The starting design is a 117-residue nanobody directed at a PaaI family thioesterase from an unclassified Paracoccus. The target sequence may represent just one domain.

Target: MLLDSACGIAVHSQLGANRGYTTLELKVSYLRGLSERSGKVRATGRTVSVGRRVAFAEATLHDGDGRLCATATSTLLVFDVENRQRAKDLPMTVRGEHGQG

Starting design: QVQLQESGGGLVQAGGSLRLSCKASGIISSIINMTWYRQAPGKERELVALINYEDYPYTVDSVKGRFTISRDNVQNTVYLEMNNLKPEDTAVYYCNAFDRLRLQQYWGQGTQVTVSS

This is the structural model for those sequences.
């Protein structure tokens, strides 16, 4: 689901290389139906907060005309991830835009 | 276990293009995210781009519009298309895969990208 992906990817982009996530809860509000005439839909996510164990994110879905079609809020579990090969261990956190054509 | 092999690096002039590949093999059914990182000499390893199992992409602001991440599920390969390359893109590029079921990640060996002015 694009809204879950948008939320999860937003959180992942804020995590260091040795941190993972999984979705605990996703609430979706549908505002407008989608059809073949909607064109390419676009989901955009952002973090609300990223804590040591829990993150909160939001996402929106727009159609090809830029109309808002859905919103979502998400609660995610955040945890440490073990390396199975030797890692080049450095903090890896950079801001960026999220989007999908 | 999961094995990652990067390829496609090399020497290119500024303004040029390269396409990096990361082929995943082994027990890959629970890999949910594939990520490109890079590390320039004397700098920390930094996130460049990532893509999830639903083909949802993300690129950092410094490369947005120039780099595109994609994947081929038949070949189990993730690509980083790098266009309009700049000297500051010079780095070793590493592929990373996250296994949600095992809560583990895997790294490739890296591929060098060098952009000359």
């Amino acid at each position: 689901m694009l809204l879950d992906s948008a939320c999860g990817i937003a959180v992942h982009s804020q995590l260091g290389a040795n941190r993972g996530y999984t979705t605990l809860e996703l609430k979706v509000s549908y505002l407008r139906g989608l059809s073949e005439r909607s064109g390419k839909v676009r989901a955009t996510g952002r973090t609300v907060s990223v804590g040591r164990r829990v993150a909160f994110a939001e996402a929106t879905l727009h159609d090809g005309d830029g109309r808002l079609c859905a919103t979502a809020t998400s609660t995610l579990l955040v945890f440490d991830v073990e390396n199975r090969q030797r890692a080049k261990d450095l903090p890896m956190t950079v801001r960026g835009e999220h989007g999908q054509g | 276990q999961v094995q990652l092999q990067e390829s496609g690096g090399g020497l290119v002039q500024a303004g040029g293009s390269l396409r990096l590949s990361c082929k995943a093999s082994g027990i890959i059914s629970s890999i949910i995210n594939m990520t490109w990182y890079r590390q320039a000499p004397g700098k920390e390893r930094e996130l460049v781009a990532l893509i999830n199992y639903e083909d949802y992409p993300y690129t950092v602001d410094s490369v947005k519009g120039r780099f595109t991440i994609s994947r081929d599920n038949v070949q189990n390969t993730v690509y980083l298309e790098m266009n309009n390359l700049k000297p500051e893109d010079t780095a070793v590029y590493y592929c990373n895969a996250f296994d949600r079921l095992r809560l583990q990640q895997y790294w490739g060996q890296g591929t060098q990208v060098t952009v000359s002015s």

All structures and binding outcomes here are computed predictions, not measurements. Residues are numbered sequentially along each chain, not by an antibody scheme.

The binder's CDR2 lies along the target helix bearing Ser5, Ile9 and His12, while Asn33 of CDR1 reaches target His12 and Tyr21. CDR3 covers target Phe79 and Val81, and the binder's framework residues Tyr37 and Trp107 rest against target Ala17. Each round changes the incumbent, the best design so far.

Problem 1. Binder Tyr58 rests on target Ile9 and Ser13. Say whether Y58E hurts or helps predicted binding.

Solution. It hurts greatly, and no reliable pose emerges. Glutamate probably cannot replace a ring's cover over the nonpolar isoleucine.

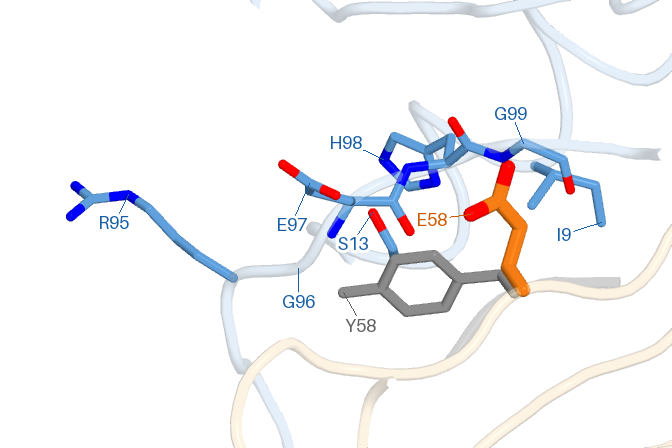
Y58E overlaid on the earlier pose near target Ile9 and Ser13, with the old side chain gray, the new one orange and target residues blue. These views use one predicted model apiece and draw its polar contacts as dashes; the text counts only contacts that most of the models share.

Problem 2. Binder Tyr53 grazes target Asp4, and binder Leu103 touches target Phe79. Binder Tyr56 covers target Ser5, Ala6 and Ile9 and hydrogen-bonds to the Ala43 backbone. Could you check whether Y53R, Y56S and L103N give the target a stronger partner?

Solution. No, a far weaker one is predicted, with no dependable pose. Lost nonpolar contact is plausible, but no single change can be blamed.

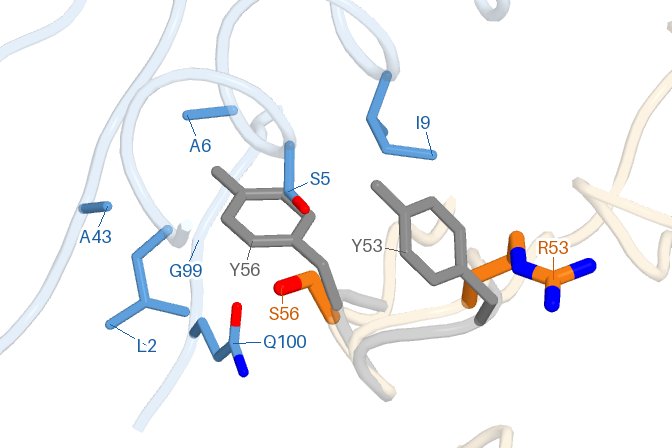
Y56S and Y53R overlaid on the earlier pose, with target Ser5, Ala6, Ile9 and Ala43.

Problem 3. Binder Glu54 hydrogen-bonds to target Ser5 and the Met1 backbone. Would E54G be considered an affinity-maturing change?

Solution. No, it sharply erodes predicted affinity and leaves the placement uncertain. Glycine has no side chain to make those bonds and may loosen the loop.

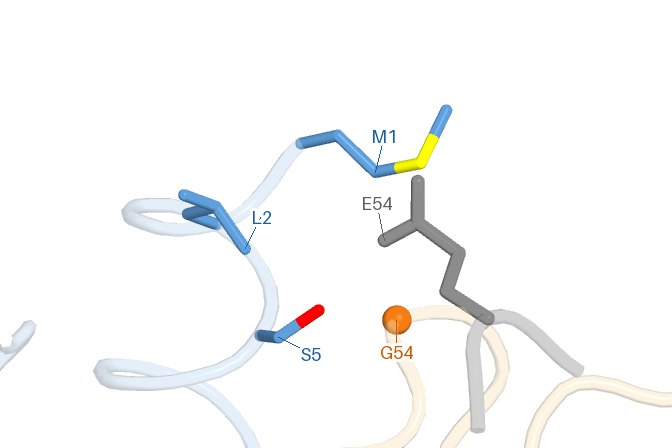
E54G with target Met1, Leu2 and Ser5.

Problem 4. Does Y58R, replacing the binder's ring over target Ile9 and Ser13, improve binding?

Solution. No, it makes predicted binding worse, though less so than glutamate. The pose is unresolved, but arginine's longer hydrocarbon stem may partly substitute for the ring.

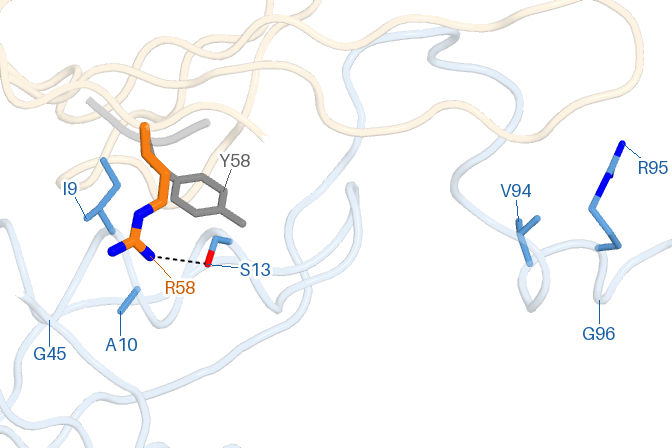
Y58R with target Ile9, Ala10, Ser13 and Gly45.

Problem 5. Binder Glu54 bonds to target Met1 and Ser5. Binder Phe98 contacts target Gly20, Phe79 and Val81, while binder Gln104 skims target Val81 and Glu82. How would binding shift with E54N, F98M and Q104R?

Solution. It is predicted to weaken greatly. With three changes and no trustworthy pose, the cause remains open.

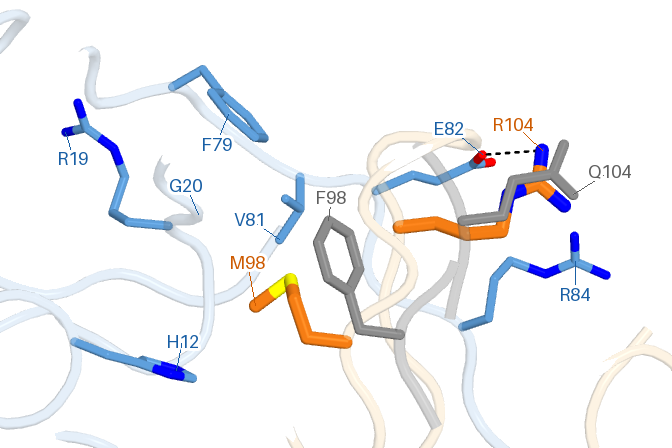
F98M and Q104R with target Gly20, Phe79, Val81 and Glu82.

Problem 6. Binder Asn52 hydrogen-bonds to target Ser5 and touches Ile9. Binder Arg100 brushes target Thr22, and binder Leu103 meets target Phe79. Weaker or stronger: the binder with N52G, R100G and L103V?

Solution. Much weaker in the prediction, without a settled pose. Two new glycines may make the loops too flexible, although their effect is not isolated.

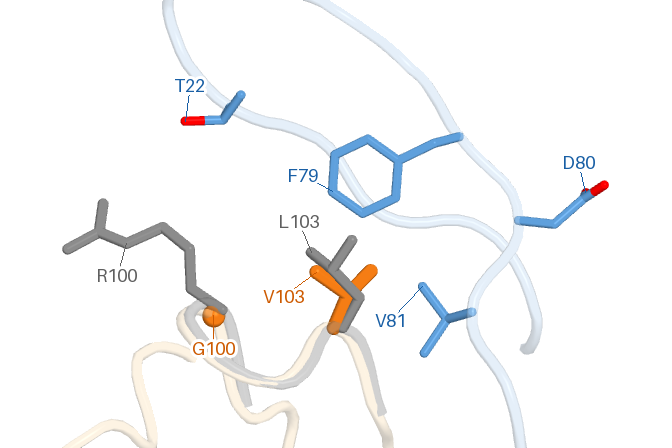
L103V and R100G overlaid on the earlier pose, with target Thr22 and Phe79.

Problem 7. Binder Phe98 sits against target Gly20, Phe79 and Val81. Say whether F98Q hurts or helps predicted binding.

Solution. It helps greatly, and F98Q is carried forward. Gln98 hydrogen-bonds to the backbone of target Arg19. The pose shifts, bringing binder Leu50 against target Ser13 and binder Arg100 against target Thr22. The target's backbone here seems to suit an amide partner better than a ring.

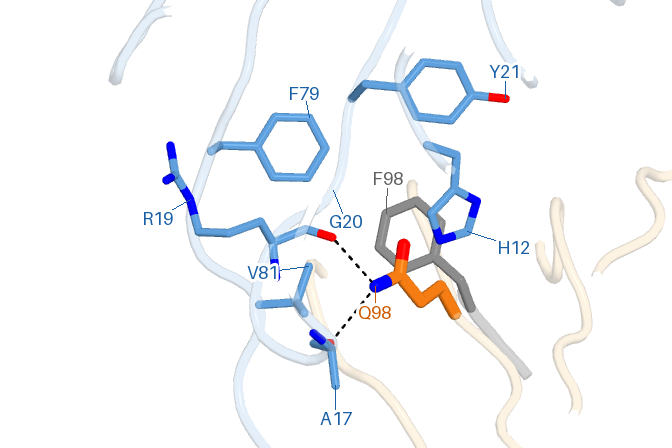
F98Q with target Arg19, Gly20, Phe79 and Val81.

Problem 8. Binder Asn52 contacts target Ser5 and Ile9, binder Tyr58 covers target Ile9 and Ser13, and binder Arg100 lies on target Thr22 and Phe79. Could you check whether N52H, Y58R and R100Y make a stronger partner than the incumbent?

Solution. No, a weaker one is predicted. His52 keeps the bond to target Ser5, and Arg58 trades target Ser13 for Ala10 and a bond to the Gly45 backbone. Tyr100 only grazes target Phe79. The lost packing may outweigh the new contacts.

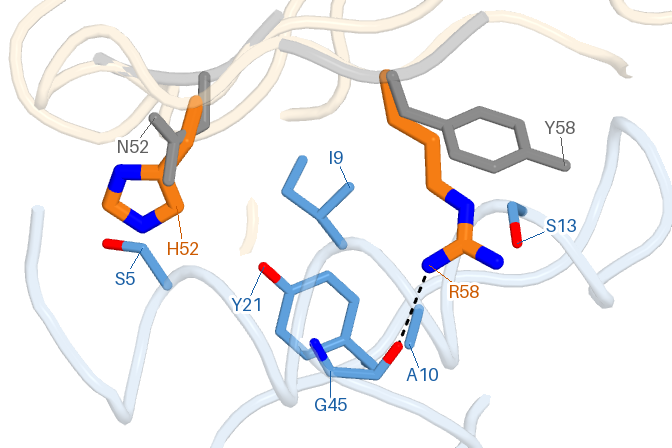
Y58R and N52H with target Ser5, Ile9, Ala10 and Gly45.

Problem 9. Binder Asn33 hydrogen-bonds to target His12 and Tyr21, and binder Gln104 to target Arg84. Binder Leu103 touches target Phe79 and pairs backbones with Glu82. Would N33D, L103S and Q104R together count as affinity-maturing?

Solution. Yes, predicted affinity improves, and all three enter the incumbent. Ser103 keeps the leucine's contacts and adds target Val81, while binder Gln39 and Arg45 gain hydrogen bonds to target Thr93. These gains apparently outweigh two costs: Asp33 touches target His12 without either former bond, and Arg104 puts a positive charge beside target Arg84.

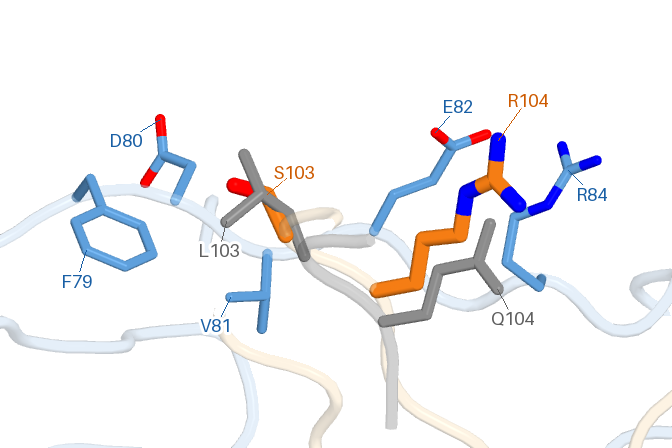
L103S and Q104R with target Phe79, Val81, Glu82 and Arg84.

Problem 10. Binder Ser103 nestles against target Phe79 and Val81. Does the reversal S103L improve binding?

Solution. No, it makes predicted binding far worse, which isolates serine's value in this design. Leucine keeps target Phe79 and the Glu82 backbone bond but loses Val81, and the framework releases target Thr93. A small side chain probably lets the binder seat more closely.

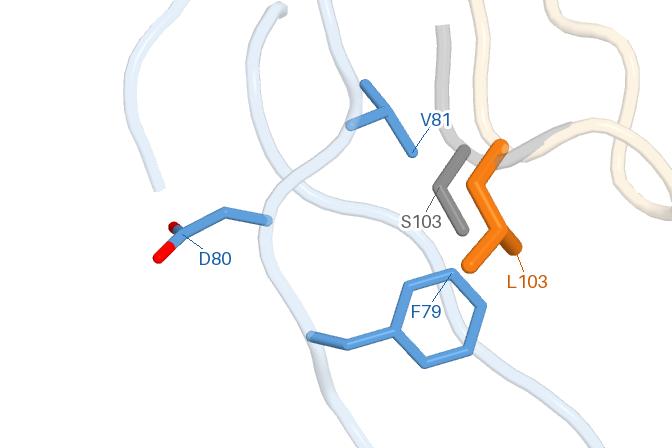
S103L with target Phe79, Asp80 and Val81.

Problem 11. Binder Tyr58 covers target Ile9 and Ser13, binder Ser103 meets target Phe79 and Val81, and binder Tyr106 lies along target Arg84 and Gln85. How would binding shift with Y58E, S103E and Y106T?

Solution. It is expected to weaken. Glu58 loses target Ser13, Glu103 loses target Val81, and Thr106 scarcely reaches target Arg84. The bonds to target Thr93 also vanish, so the cost may be spread over several sites.

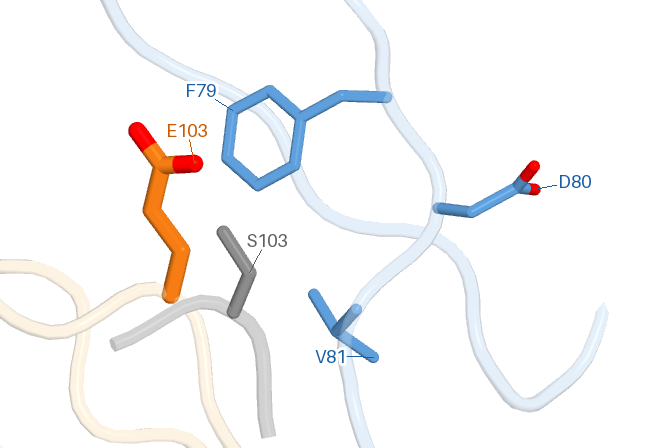
S103E with target Phe79, Asp80 and Val81.

Problem 12. Binder Ser29 makes no lasting contact, and binder Ser103 touches target Phe79 and Val81. Binder Gln98 bonds to the backbones of target Ala17 and Arg19. Weaker or stronger: the binder with S29L, Q98L and S103L?

Solution. Weaker, by prediction. Leu29 stays uninvolved, Leu98 exchanges its bonds for packing against target His12, Gly20 and Tyr21, and Leu103 loses target Val81. The hold on target Thr93 goes too. Binder Asp33 gains a bond to target His12, but the added contacts apparently fall short of compensating.

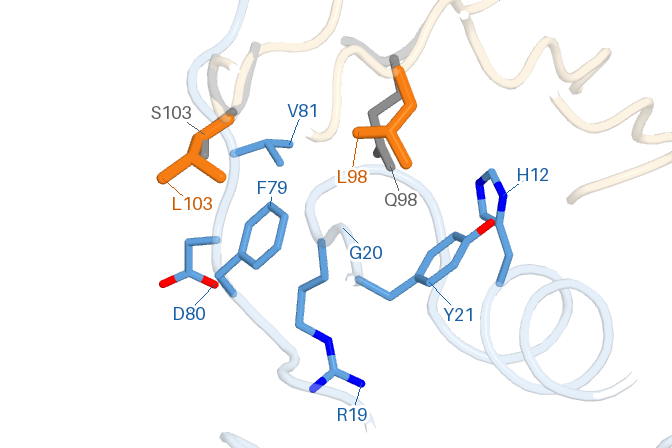
Q98L and S103L with target His12, Arg19, Phe79 and Val81.

Problem 13. Binder Asp33 leans on target His12. Say whether D33I hurts or helps predicted binding.

Solution. It hurts badly. Ile33 touches both target His12 and Tyr21, so local packing does not explain the drop. The framework loses target Thr93, suggesting that a branched, nonpolar residue here disturbs the binder's seating.

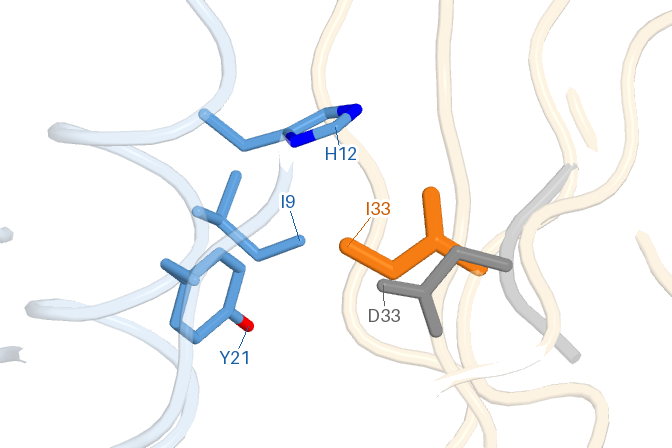
D33I with target Ile9, His12 and Tyr21.

Problem 14. Binder Leu50 contacts target Ile9, His12 and Ser13, and binder Tyr56 covers target Leu2, Ser5, Ala6 and Ile9. Binder Gln98 bonds to target Ala17 and Arg19. Could you check whether L50W, Y56W and Q98L give the target a stronger partner?

Solution. No, the prediction is a much weaker one, with no convincing pose. Two tryptophans may crowd the helix, and leucine cannot make glutamine's side-chain bonds.

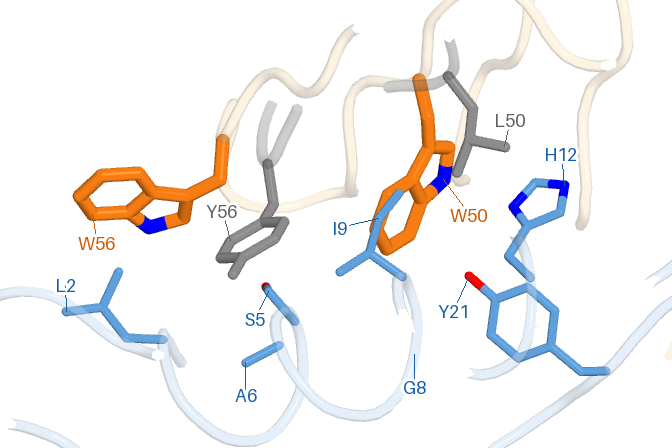
Y56W and L50W with target Leu2, Ser5, Ile9 and His12.

Problem 15. Binder Tyr56 spans target Leu2, Ser5, Ala6 and Ile9 and bonds to the Ala43 backbone. Would Y56P be an affinity-maturing change?

Solution. No, predicted affinity falls steeply and the pose becomes uncertain. Proline likely leaves this patch uncovered and may distort CDR2.

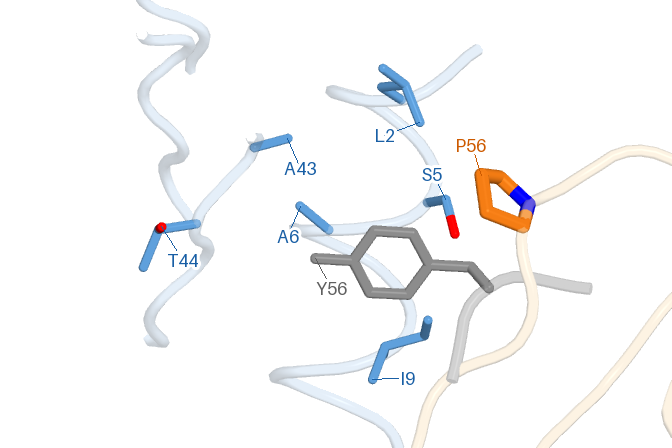
Y56P with target Leu2, Ala6, Ile9 and Ala43.

Problem 16. Binder Glu54 bonds to target Ser5 near the like-charged Asp4. Binder Gln98 bonds to target Ala17 and Arg19, and binder Arg104 adjoins target Arg84. Do E54H, Q98Y and R104W improve binding?

Solution. No, they make predicted binding much worse. His54 only skims target Met1 and Ser5, Tyr98 rests on target Gly20 and Val81, and Trp104 lies on target Glu82 and Arg84. The pose shifts and releases target Thr93. Lost hydrogen bonds probably cost more than relieving the charge repulsions gains.

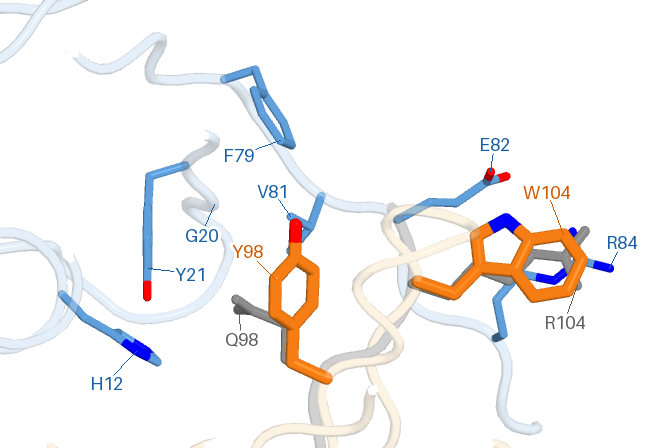
Q98Y and R104W with target Gly20, Val81, Glu82 and Arg84.

Problem 17. Binder Ile31 has no consistent contact. Binder Tyr56 covers the target helix and bonds to the Ala43 backbone, while binder Arg100 bonds to the backbone of target Tyr21. How would binding shift with I31S, Y56F and R100Q?

Solution. It is predicted to strengthen, and all three changes are kept. Phe56 retains the helix contacts and now packs against target Ala43, Gln100 preserves the bond to target Tyr21, and Ser31 remains uninvolved. Binder Asp33 and Tyr37 gain bonds to target His12 and Ala17 respectively, while binder Gln98 loses its bond to that alanine. The largely nonpolar patch may suit phenylalanine, but the credit cannot be divided.

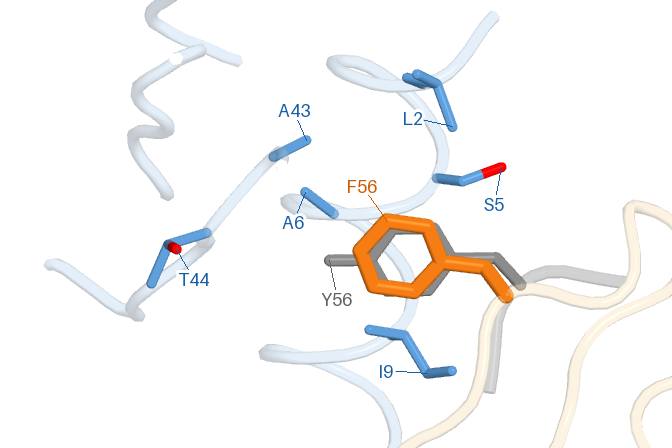
Y56F with target Leu2, Ala6, Ile9 and Ala43.

Problem 18. Binder Phe56 covers target Leu2, Ser5, Ala6, Ile9 and Ala43. Binder Gln100 bonds to target Tyr21, and binder Arg104 adjoins target Arg84. Weaker or stronger: the binder with F56Q, Q100W and R104Y?

Solution. Far weaker, as modelled. Gln56 retains only target Ser5, Trp100 gives up its bond and rests on target Thr22, and Tyr104 contacts target Glu82 and Arg84. Uncovering the nonpolar patch is a likely contributor.

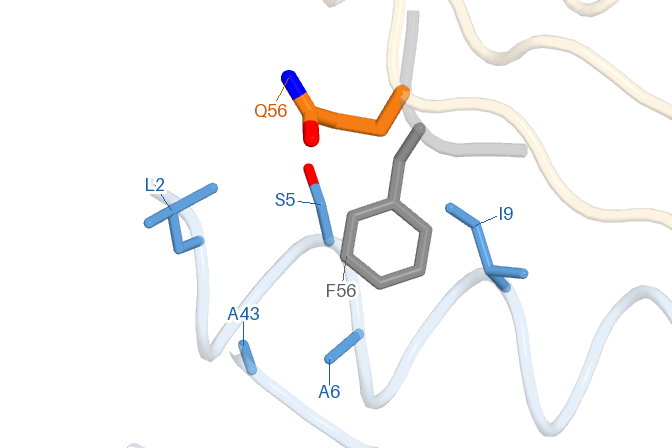
F56Q with target Leu2, Ser5, Ala6, Ile9 and Ala43.

The best design overall comes from round 17 and carries I31S, N33D, Y56F, F98Q, R100Q, L103S and Q104R. It is predicted to bind far better than the start, with a confidently modelled interface.

Final design: QVQLQESGGGLVQAGGSLRLSCKASGIISSSIDMTWYRQAPGKERELVALINYEDFPYTVDSVKGRFTISRDNVQNTVYLEMNNLKPEDTAVYYCNAQDQLRSRQYWGQGTQVTVSS

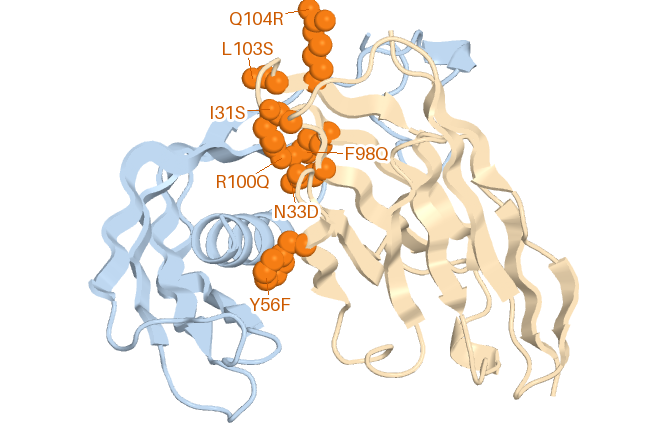
The final complex, with the target pale blue, the binder pale orange and side chains that differ from the start as orange spheres.

Along the target helix, the predictions favor aromatic rings at binder positions 56 and 58, with Leu50 beside them and Asn52 and Glu54 hydrogen-bonding to target Ser5. They favor a small polar residue at binder position 33, facing target His12 and Tyr21. In CDR3, the best-supported choices are glutamine at 98, which bonds to the target's Arg19 backbone, and serine at 103, against target Phe79. Binder Gln100, Gln105, Tyr106 and Trp107 extend the interface, as do the framework bonds to target Thr93. Binder Arg104 is tolerated beside target Arg84, though its own benefit is unproven.

The predictions argue against charge at binder position 58, glycine at 54, proline at 56, isoleucine at 33, phenylalanine at 98 and leucine at 103. Polar replacements at 56, other hydrophobic residues at 98 and tryptophans against the helix also look unfavorable, though that evidence comes only from combined changes.